Substitutions in an antibody Fv directed at Bacillus subtilis YyaB

Target, the uncharacterized protein YyaB: MVYQTKRDVPVTLMIVFLILLIQADAIVPFVLGNMRVSGWIIFILLTLLNGLIIWSFIDLKYVLKEHHLIIKAGLIKHQIPYENIDKVVQKKKLWSGFRLIGSRHAITIYYQGGWGHAVISPQKSEEFIHKLKEKNSNIIIFTKSK

Starting Fv: VH: QVQLQESGPGLVKPSETLSLTCTVSGFSHSRFLIHWVRQAPGKGLEWLGVIRLDGITKYNTPFTSRLTISVDTSKNQFSLKLSSVTAADTAVYYCAREYNMALDHWGQGTLVTVSS VL: EIVLTQSPDFQSVTPKEKVTITCRASQSVYTNLHWYQQKPDQSPKLLIKHYRILASGIPSRFSGSGSGTDFTLTINSLEAEDAATYYCQQTLGGLWTFGQGTKLEIK

A model of the two together, with the target as the first chain:
């Protein structure tokens, strides 16, 4: 079962701003008149990094397998077995933590005794949470944390 | 049903190493963690550290240089070693099972006295 | 480090009365706060997990409530067997901490 990410304007603008900053840094040597091989190497590396960021943001999805959740974004593939999930908290806004999100409207999954947590933004988040509970009935669910 | 039993010497001399074993019985689910917590006489609970079944640990900041927690998965035994002990390390030492981020099963505790 | 400060440190209470113990965190721990009961000469016992969920076998007179930094343990009708020391604990991140404890005594 594959869940696409929610996407909102603030997160998208943050990603676009990051990409523009990186690309601006990539062209600085050329603006200063330096056409040496080192300038081209820096340009290629930073442009490739931007490509990977774009690919990760576009490819962001959450896959429910038989025994584990996969958080996939381009080259990133993070697997969380359902039996390791302790708690799921539905939050309206988040500041920090491990984050593979397309929207500020995200859920936090705590796993492995609080050693890890993942912030994700699946579409149909209530259905997604219900599916997680079906896979492991011991998962503690906090919806509407107010 | 999970049960935990701490064992080890009750008396340790200053500057030596305190060594304890926690034996876990009942079903070893692959997803529980073992924590060590101590309590000085008349004082509160102090978290020492945690170990995963794959042997990865975290230690409370004051103990990072002195504390070693290890696991023998073939025996379901967890060990605690605290080096260079002083009288301040006199306490009851507990091992406890974590499930769903809470310590739901505790051992009975073992008193370790550091005295010359 | 997240510091948990409990209030009061000690309380002497008449049976059948309502008892309230508070726990204040130095920063938000969200829902990651738990309560333990420790009777004299016994191991701690999980009382409430995730700030409001009663542990298995815990009487309904116990309840938990709170928000991010301020949490409350309530005993609605104190029984003699509830004389114990109560600890809050946070489990946010990798370094867990306990409150200093609140001792309840029966008058």
């Amino acid at each position: 079962m594959v869940y696409q990410t929610k996407r909102d304007v603030p997160v998208t603008l943050m990603i676009v701003f990051l990409i523009l900053l990186i690309q601006a840094d990539a062209i600085v040597p050329f603006v200063l008149g330096n056409m040496r091989v080192s300038g081209w190497i820096i340009f290629i590396l930073l442009t490739l990094l931007n490509g990977l960021i774009i690919w990760s943001f576009i490819d962001l999805k959450y896959v429910l397998k038989e025994h584990h959740l996969i958080i996939k974004a381009g080259l990133i593939k993070h697997q969380i077995p359902y039996e390791n999930i302790d708690k799921v908290v539905q939050k309206k806004k988040l500041w920090s933590g491990f984050r593979l999100i397309g929207s500020r409207h995200a859920i936090t999954i705590y796993y492995q005794g609080g050693w890890g947590h993942a912030v994700i933004s699946p579409q149909k988040s209530e259905e997604f949470i219900h599916k997680l509970k079906e896979k492991n009935s011991n998962i503690i669910i906090f919806t509407k944390s107010k | 049903q999970v049960q935990l039993q701490e064992s080890g010497p009750g008396l340790v001399k200053p500057s030596e190493t305190l060594s304890l074993t926690c034996t876990v019985s009942g079903f070893s689910h692959s997803r529980f963690l073992i924590h060590w917590v101590r309590q000085a006489p008349g004082k509160g609970l102090e978290w020492l550290g945690v170990i995963r079944l794959d042997g990865i640990t975290k230690y409370n900041t004051p103990f990072t240089s002195r504390l070693t927690i290890s696991v023998d998965t073939s025996k379901n035994q967890f060990s605690l070693k605290l080096s260079s002990v002083t009288a301040a390390d006199t306490a009851v030492y507990y091992c406890a099972r974590e499930y769903n981020m809470a310590l739901d099963h505790w051992g009975q505790g073992t008193l370790v006295t550091v005295s010359s | 480090e997240i510091v948990l400060t409990q209030s009061p440190d000690f309380q002497s209470v008449t049976p059948k009365e309502k008892v309230t113990i508070t726990c204040r965190a130095s920063q938000s721990v969200y829902t990651n706060l738990h309560w333990y009961q420790q009777k004299p000469d016994q191991s701690p016992k999980l009382l409430i997990k995730h700030y409001r969920i009663l542990a298995s076998g815990i009487p309904s007179r116990f309840s938990g409530s709170g928000s991010g930094t301020d949490f409350t343990l309530t005993i609605n009708s104190l029984e003699a067997e509830d004389a114990a020391t109560y600890y809050c604990q946070q489990t946010l991140g990798g370094l867990w901490t306990f409150g200093q404890g609140t001792k309840l005594e029966i008058k």

The site comprised target residues E83 to K91, Y110 to W115 and N138 to F142, with some positions in each stretch uninvolved. Antibody residues carry the prefix HC (heavy chain) or LC (light chain), target residues carry none, and numbering is sequential along each chain. All structures and binding outcomes were computed, and none was checked by experiment.

In the starting model, HC L33, HC V50, HC R52, HC I56 and HC K58 gathered around W115, while HC R31 formed a salt bridge with E83. CDR-H3 lay against D86, Y110, N138 and I140. The light chain hydrogen-bonded to K87 and Y110 and covered F142 with CDR-L2.

Trial 1 combined HC I56S with LC H50Q/G93S and scored far below the starting design. HC I56 had rested on W115, LC H50 had bonded to K87 while touching I140 and F142, and LC G93 had only grazed G114. The variant could not be placed reliably, so its contacts were unknown. Loss of packing surface was a plausible cause, but no single substitution could be blamed.

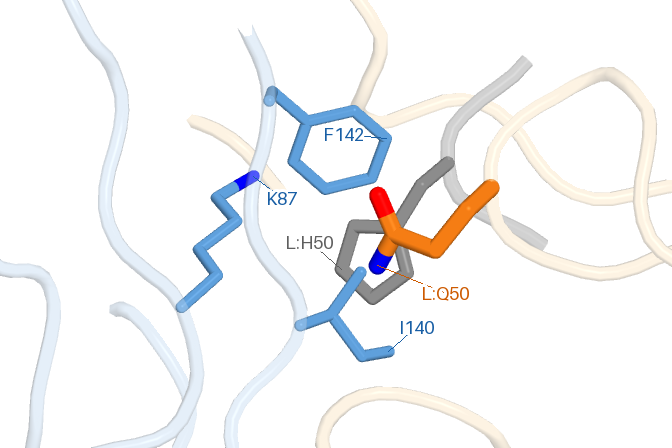
LC H50Q is shown with the old side chain in gray, the new one in orange, and target K87, I140 and F142 in blue. In every panel, a dashed line is a polar contact in that particular model; only those that persist from model to model count as bonds in the text.

In trial 2, HC M101S with LC N32V/G93H weakened predicted binding relative to the start. HC M101 had spanned D86, Y110, G113 and G114, and LC N32 had hydrogen-bonded to K87 and Y110. Serine lacks the reach of methionine and a valine side chain cannot form hydrogen bonds, although the new pose was too uncertain to confirm either explanation.

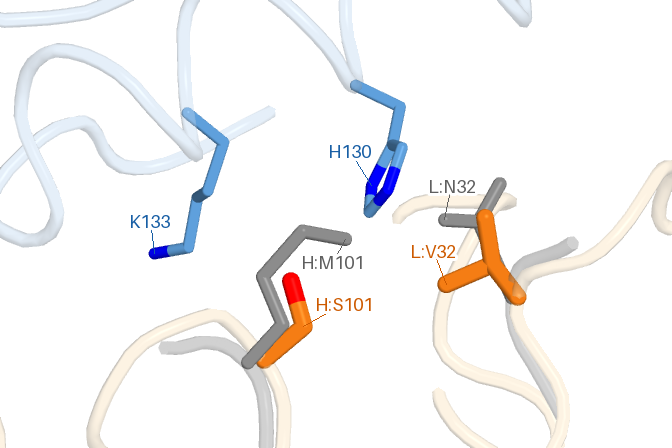
HC M101S and LC N32V are shown near target H130 and K133, with the old binder laid onto the new pose.

Trial 3 made HC R52M alone, and computed binding fell sharply. The arginine had lain against W115, and no dependable pose emerged with methionine. A guanidinium group can form a cation–π interaction with an indole ring, which may be why a neutral chain was a poor replacement.

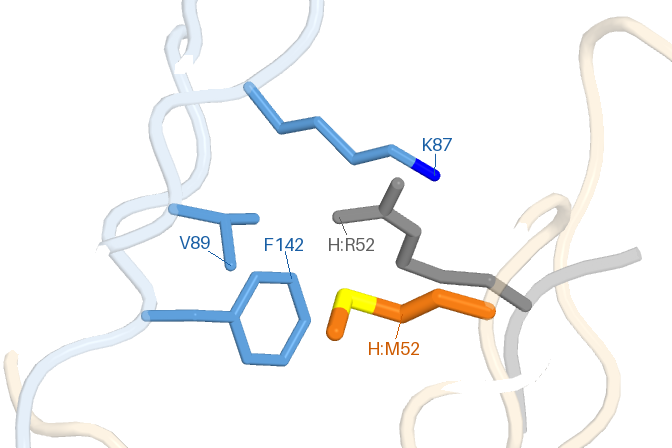
HC R52M is shown with target K87, V89 and F142, after superposing the old binder on the new pose.

Trial 4, HC T57V/K58Y with LC N32K, underperformed the start by a wide margin in silico. HC K58 had packed against W115, which HC T57 scarcely reached, and LC N32 had bonded to K87 and Y110. A lysine at LC 32 might repel K87, but the model gave no trustworthy placement to test this. The starting Fv remained the working design.

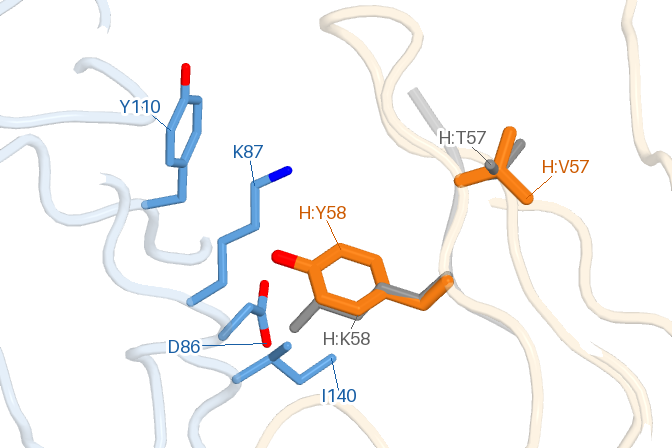
HC T57V/K58Y is shown with target D86, K87, Y110 and I140, with the old binder overlaid on the new pose.

Trial 5 paired HC R31N with LC W96N, and predicted binding was stronger, making this the working design. HC N31 gave up the salt bridge to E83 but hydrogen-bonded to its backbone and to N84. LC W96 had only brushed G113, and the asparagine made no persistent target contact. An approach between the like charges of HC E98 and D86 also disappeared. Relief of that repulsion may have helped, though the two substitutions were not separated.

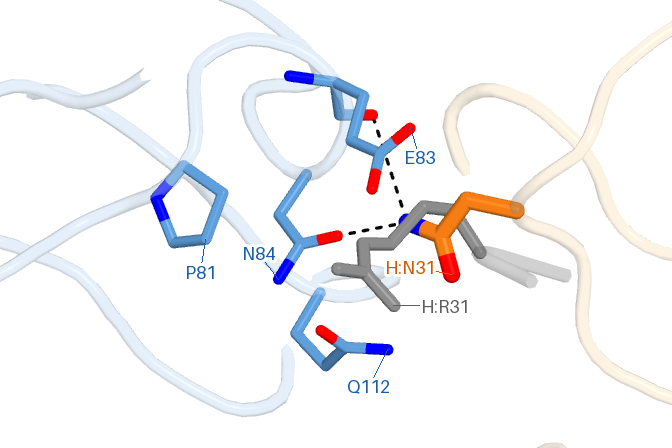
HC R31N is shown with target P81, E83, N84 and Q112.

With HC L33F/I56K/N100Q in trial 6, computed binding went up, and all three substitutions were carried forward. Where HC L33 had touched only W115, the larger phenylalanine also reached Q112 and G113. HC K56 stayed against W115, and HC Q100 kept the hydrogen bond to the N138 backbone while adding contact with I140. LC N32 gained a bond to Y110, whereas the heavy chain lost some contacts with E83 and N138. Fuller coverage of the Q112 loop and I140 was a reasonable explanation for the joint gain.

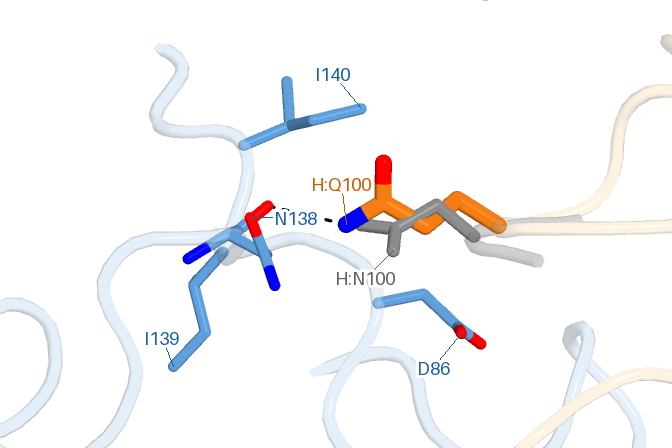
HC N100Q is shown with target D86, N138, I139 and I140.

Trial 7, the reversion HC N31R, scored slightly above the working design and was retained. Arginine preserved the bond to the E83 backbone, lay against N84 and formed a salt bridge with D86, while HC M101 lost contact with Y110. A long cationic side chain appeared to suit this acidic patch. The result also hinted that LC W96N had driven the gain in trial 5, although the surrounding sequence had since changed.

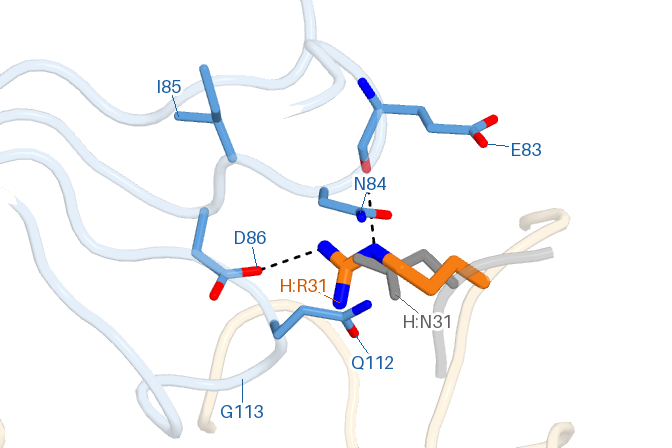
HC N31R is shown with target E83, N84, I85, D86, Q112 and G113.

Trial 8 applied the reversions HC F33L/K56I, and predicted binding was weaker. Both aliphatic residues still met W115, but leucine no longer reached Q112 or G113. New hydrogen bonds from HC S30 to E83 and from LC Y51 to the K146 backbone apparently did not compensate. HC F33, HC K56 or both therefore seemed to contribute.

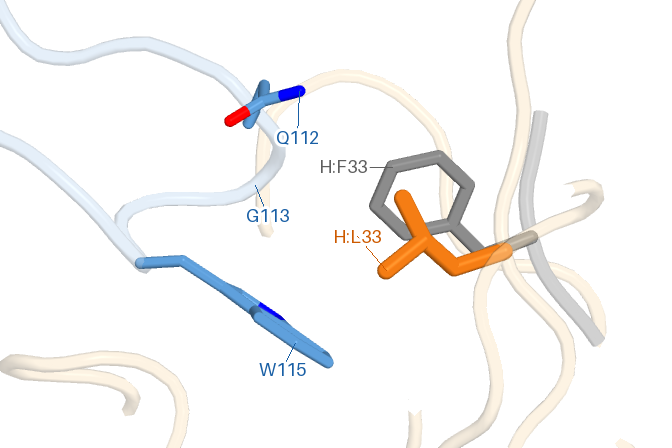
HC F33L is shown with target Q112, G113 and W115.

In trial 9, HC R31N with LC T31D/R52L left computed binding about level, and the working design was kept. The D86 salt bridge was lost, LC D31 held K87 only through a backbone hydrogen bond, and LC L52 covered F142 as arginine had. Elsewhere HC F33 left W115, while HC R52 bonded to Q112 and HC M101 regained Y110. Gains and losses may have cancelled.

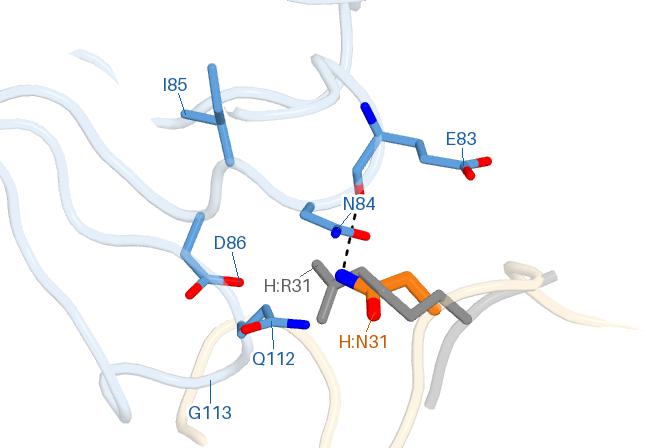
HC R31N is shown beside target E83 to D86, Q112 and G113.

Trial 10 tested LC H50Q by itself, and it scored below the working design. Glutamine kept the hydrogen bond to K87 and the packing with K87 and F142, but lost I140. The backbone bond between LC T31 and K87 and the contact of HC M101 with D86 went too. The flat imidazole ring probably supplied a fit that a flexible amide could not match.

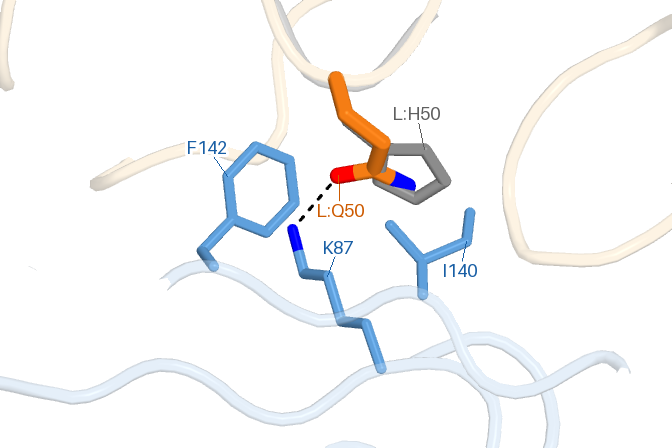
LC H50Q is shown among target K87, I140 and F142.

Trial 11 joined HC R31N/K56I to LC R52N, and computed binding went down. HC N31 lacked the D86 salt bridge, HC I56 remained on W115, and the short LC N52 hardly reached F142. LC G94 also lost its main-chain bond with G114, while LC Y51 and LC S67 picked up K146. Since leucine at LC 52 had maintained the packing in trial 9, thinner coverage of F142 was one possible cause among several.

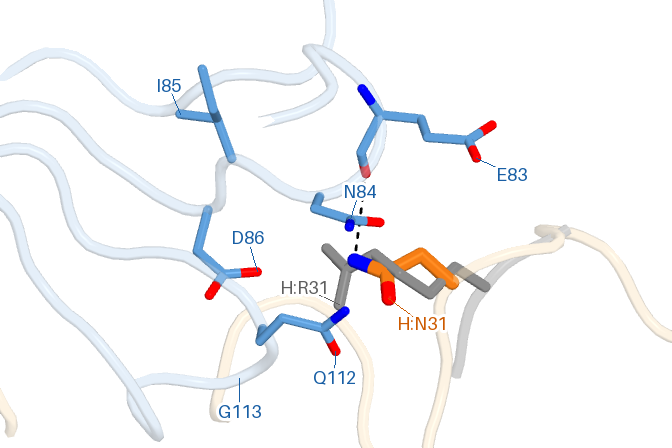
HC R31N is shown against target E83, N84, I85, D86, Q112 and G113.

HC R31N/F33L, in trial 12, underperformed the working design in silico. The D86 salt bridge and the packing with N84, Q112 and G113 were lost, along with the main-chain bonds from LC G93 and LC G94 to G114. Hydrogen bonds gained elsewhere on the heavy chain did not appear to make up for this. Because the exchange at HC 31 alone had made only a slight difference, removal of the phenylalanine probably mattered, consistent with trial 8.

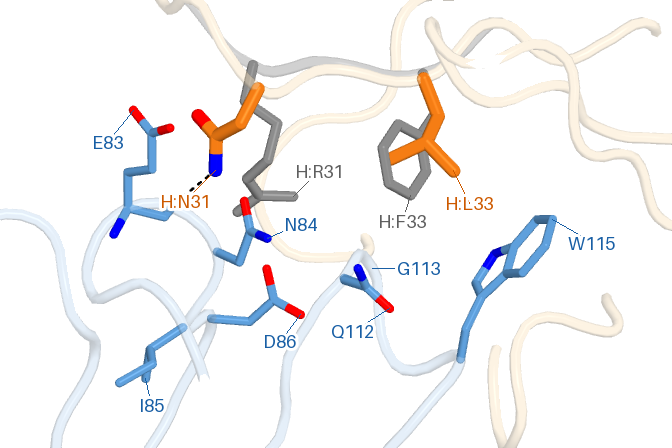
HC R31N/F33L is shown with target E83 to D86, Q112, G113 and W115.

Trial 13 introduced LC T31E/H50I/L92M and gave weaker predicted binding. LC E31 replaced the threonine's hydrogen bonds to K87 with salt bridges to K87 and K144, and also contacted V89, Y110 and F142. LC I50 kept I140 and F142 but released K87, and LC M92 lost the leucine's marginal contact with Y110. Packing of HC F33 with W115 and of LC N32 with Y110 also disappeared. Given trial 10, loss of the histidine may have outweighed the new charge pairs.

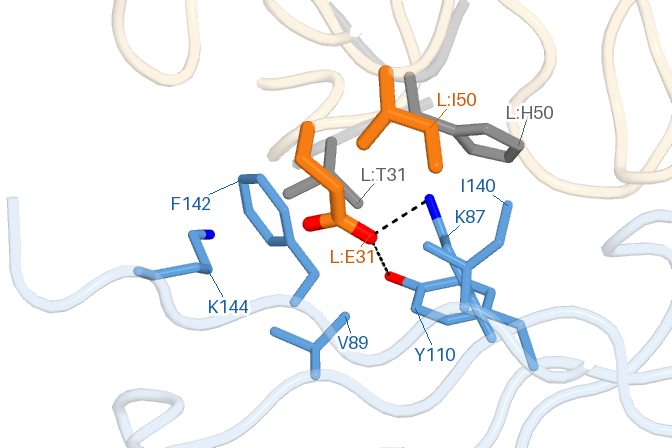
LC T31E/H50I is shown with target K87, V89, Y110, I140, F142 and K144.

In trial 14, LC T31D alone left predicted binding essentially unchanged and was not adopted. Aspartate kept the backbone bond to K87 and exchanged the side-chain hydrogen bond for a salt bridge. Meanwhile LC R52 came close to the like-charged K144, and HC Q100 lost contact with D86. These shifts, or the cost of desolvating a carboxylate, may have offset the ion pair.

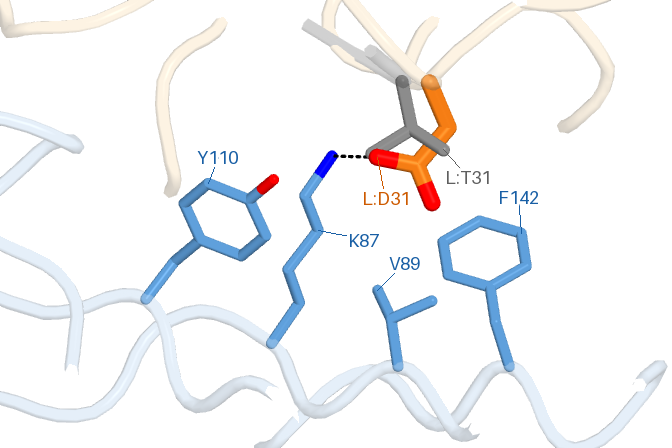
LC T31D is shown with target K87, V89, Y110 and F142.

The best design overall was that of trial 7, which carried HC L33F/I56K/N100Q and LC W96N. It scored far above the start, and its interface was predicted with moderate confidence.

Final Fv: VH: QVQLQESGPGLVKPSETLSLTCTVSGFSHSRFFIHWVRQAPGKGLEWLGVIRLDGKTKYNTPFTSRLTISVDTSKNQFSLKLSSVTAADTAVYYCAREYQMALDHWGQGTLVTVSS VL: EIVLTQSPDFQSVTPKEKVTITCRASQSVYTNLHWYQQKPDQSPKLLIKHYRILASGIPSRFSGSGSGTDFTLTINSLEAEDAATYYCQQTLGGLNTFGQGTKLEIK

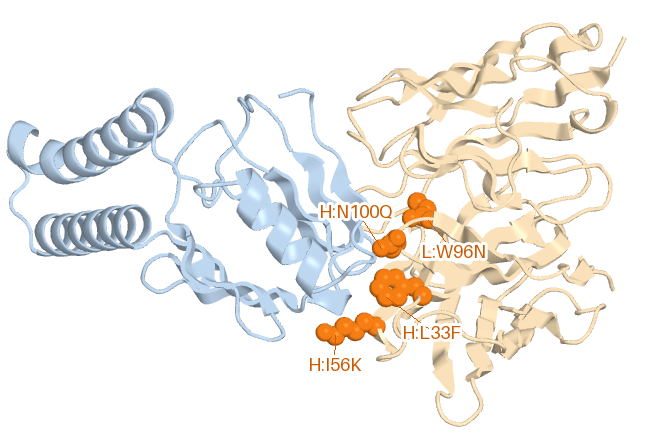
The whole final complex is shown with the target in pale blue, the binder in pale orange and the side chains that differ from the start as orange spheres.

Taken together, the predictions favored a binder that enclosed W115, engaged K87 and covered I140 and F142. On the heavy chain this meant arginine at HC 52 and, less directly established, an aromatic ring at HC 33 reaching Q112 and G113. Arginine at HC 31 added a slight advantage near E83 and D86. HC K56, HC Q100 and the smaller LC N96 were supported only in combination with other changes. On the light chain, the models preferred histidine at LC 50 and tolerated either threonine or aspartate at LC 31, with no net gain from a salt bridge to K87.

The predictions argued most directly against methionine at HC 52 and glutamine at LC 50. Combined substitutions also suggested keeping HC K58, a neutral hydrogen-bonding residue at LC 32 and glycine at LC 93 beside G114, and avoiding short polar side chains at HC 56, HC 101 and LC 52.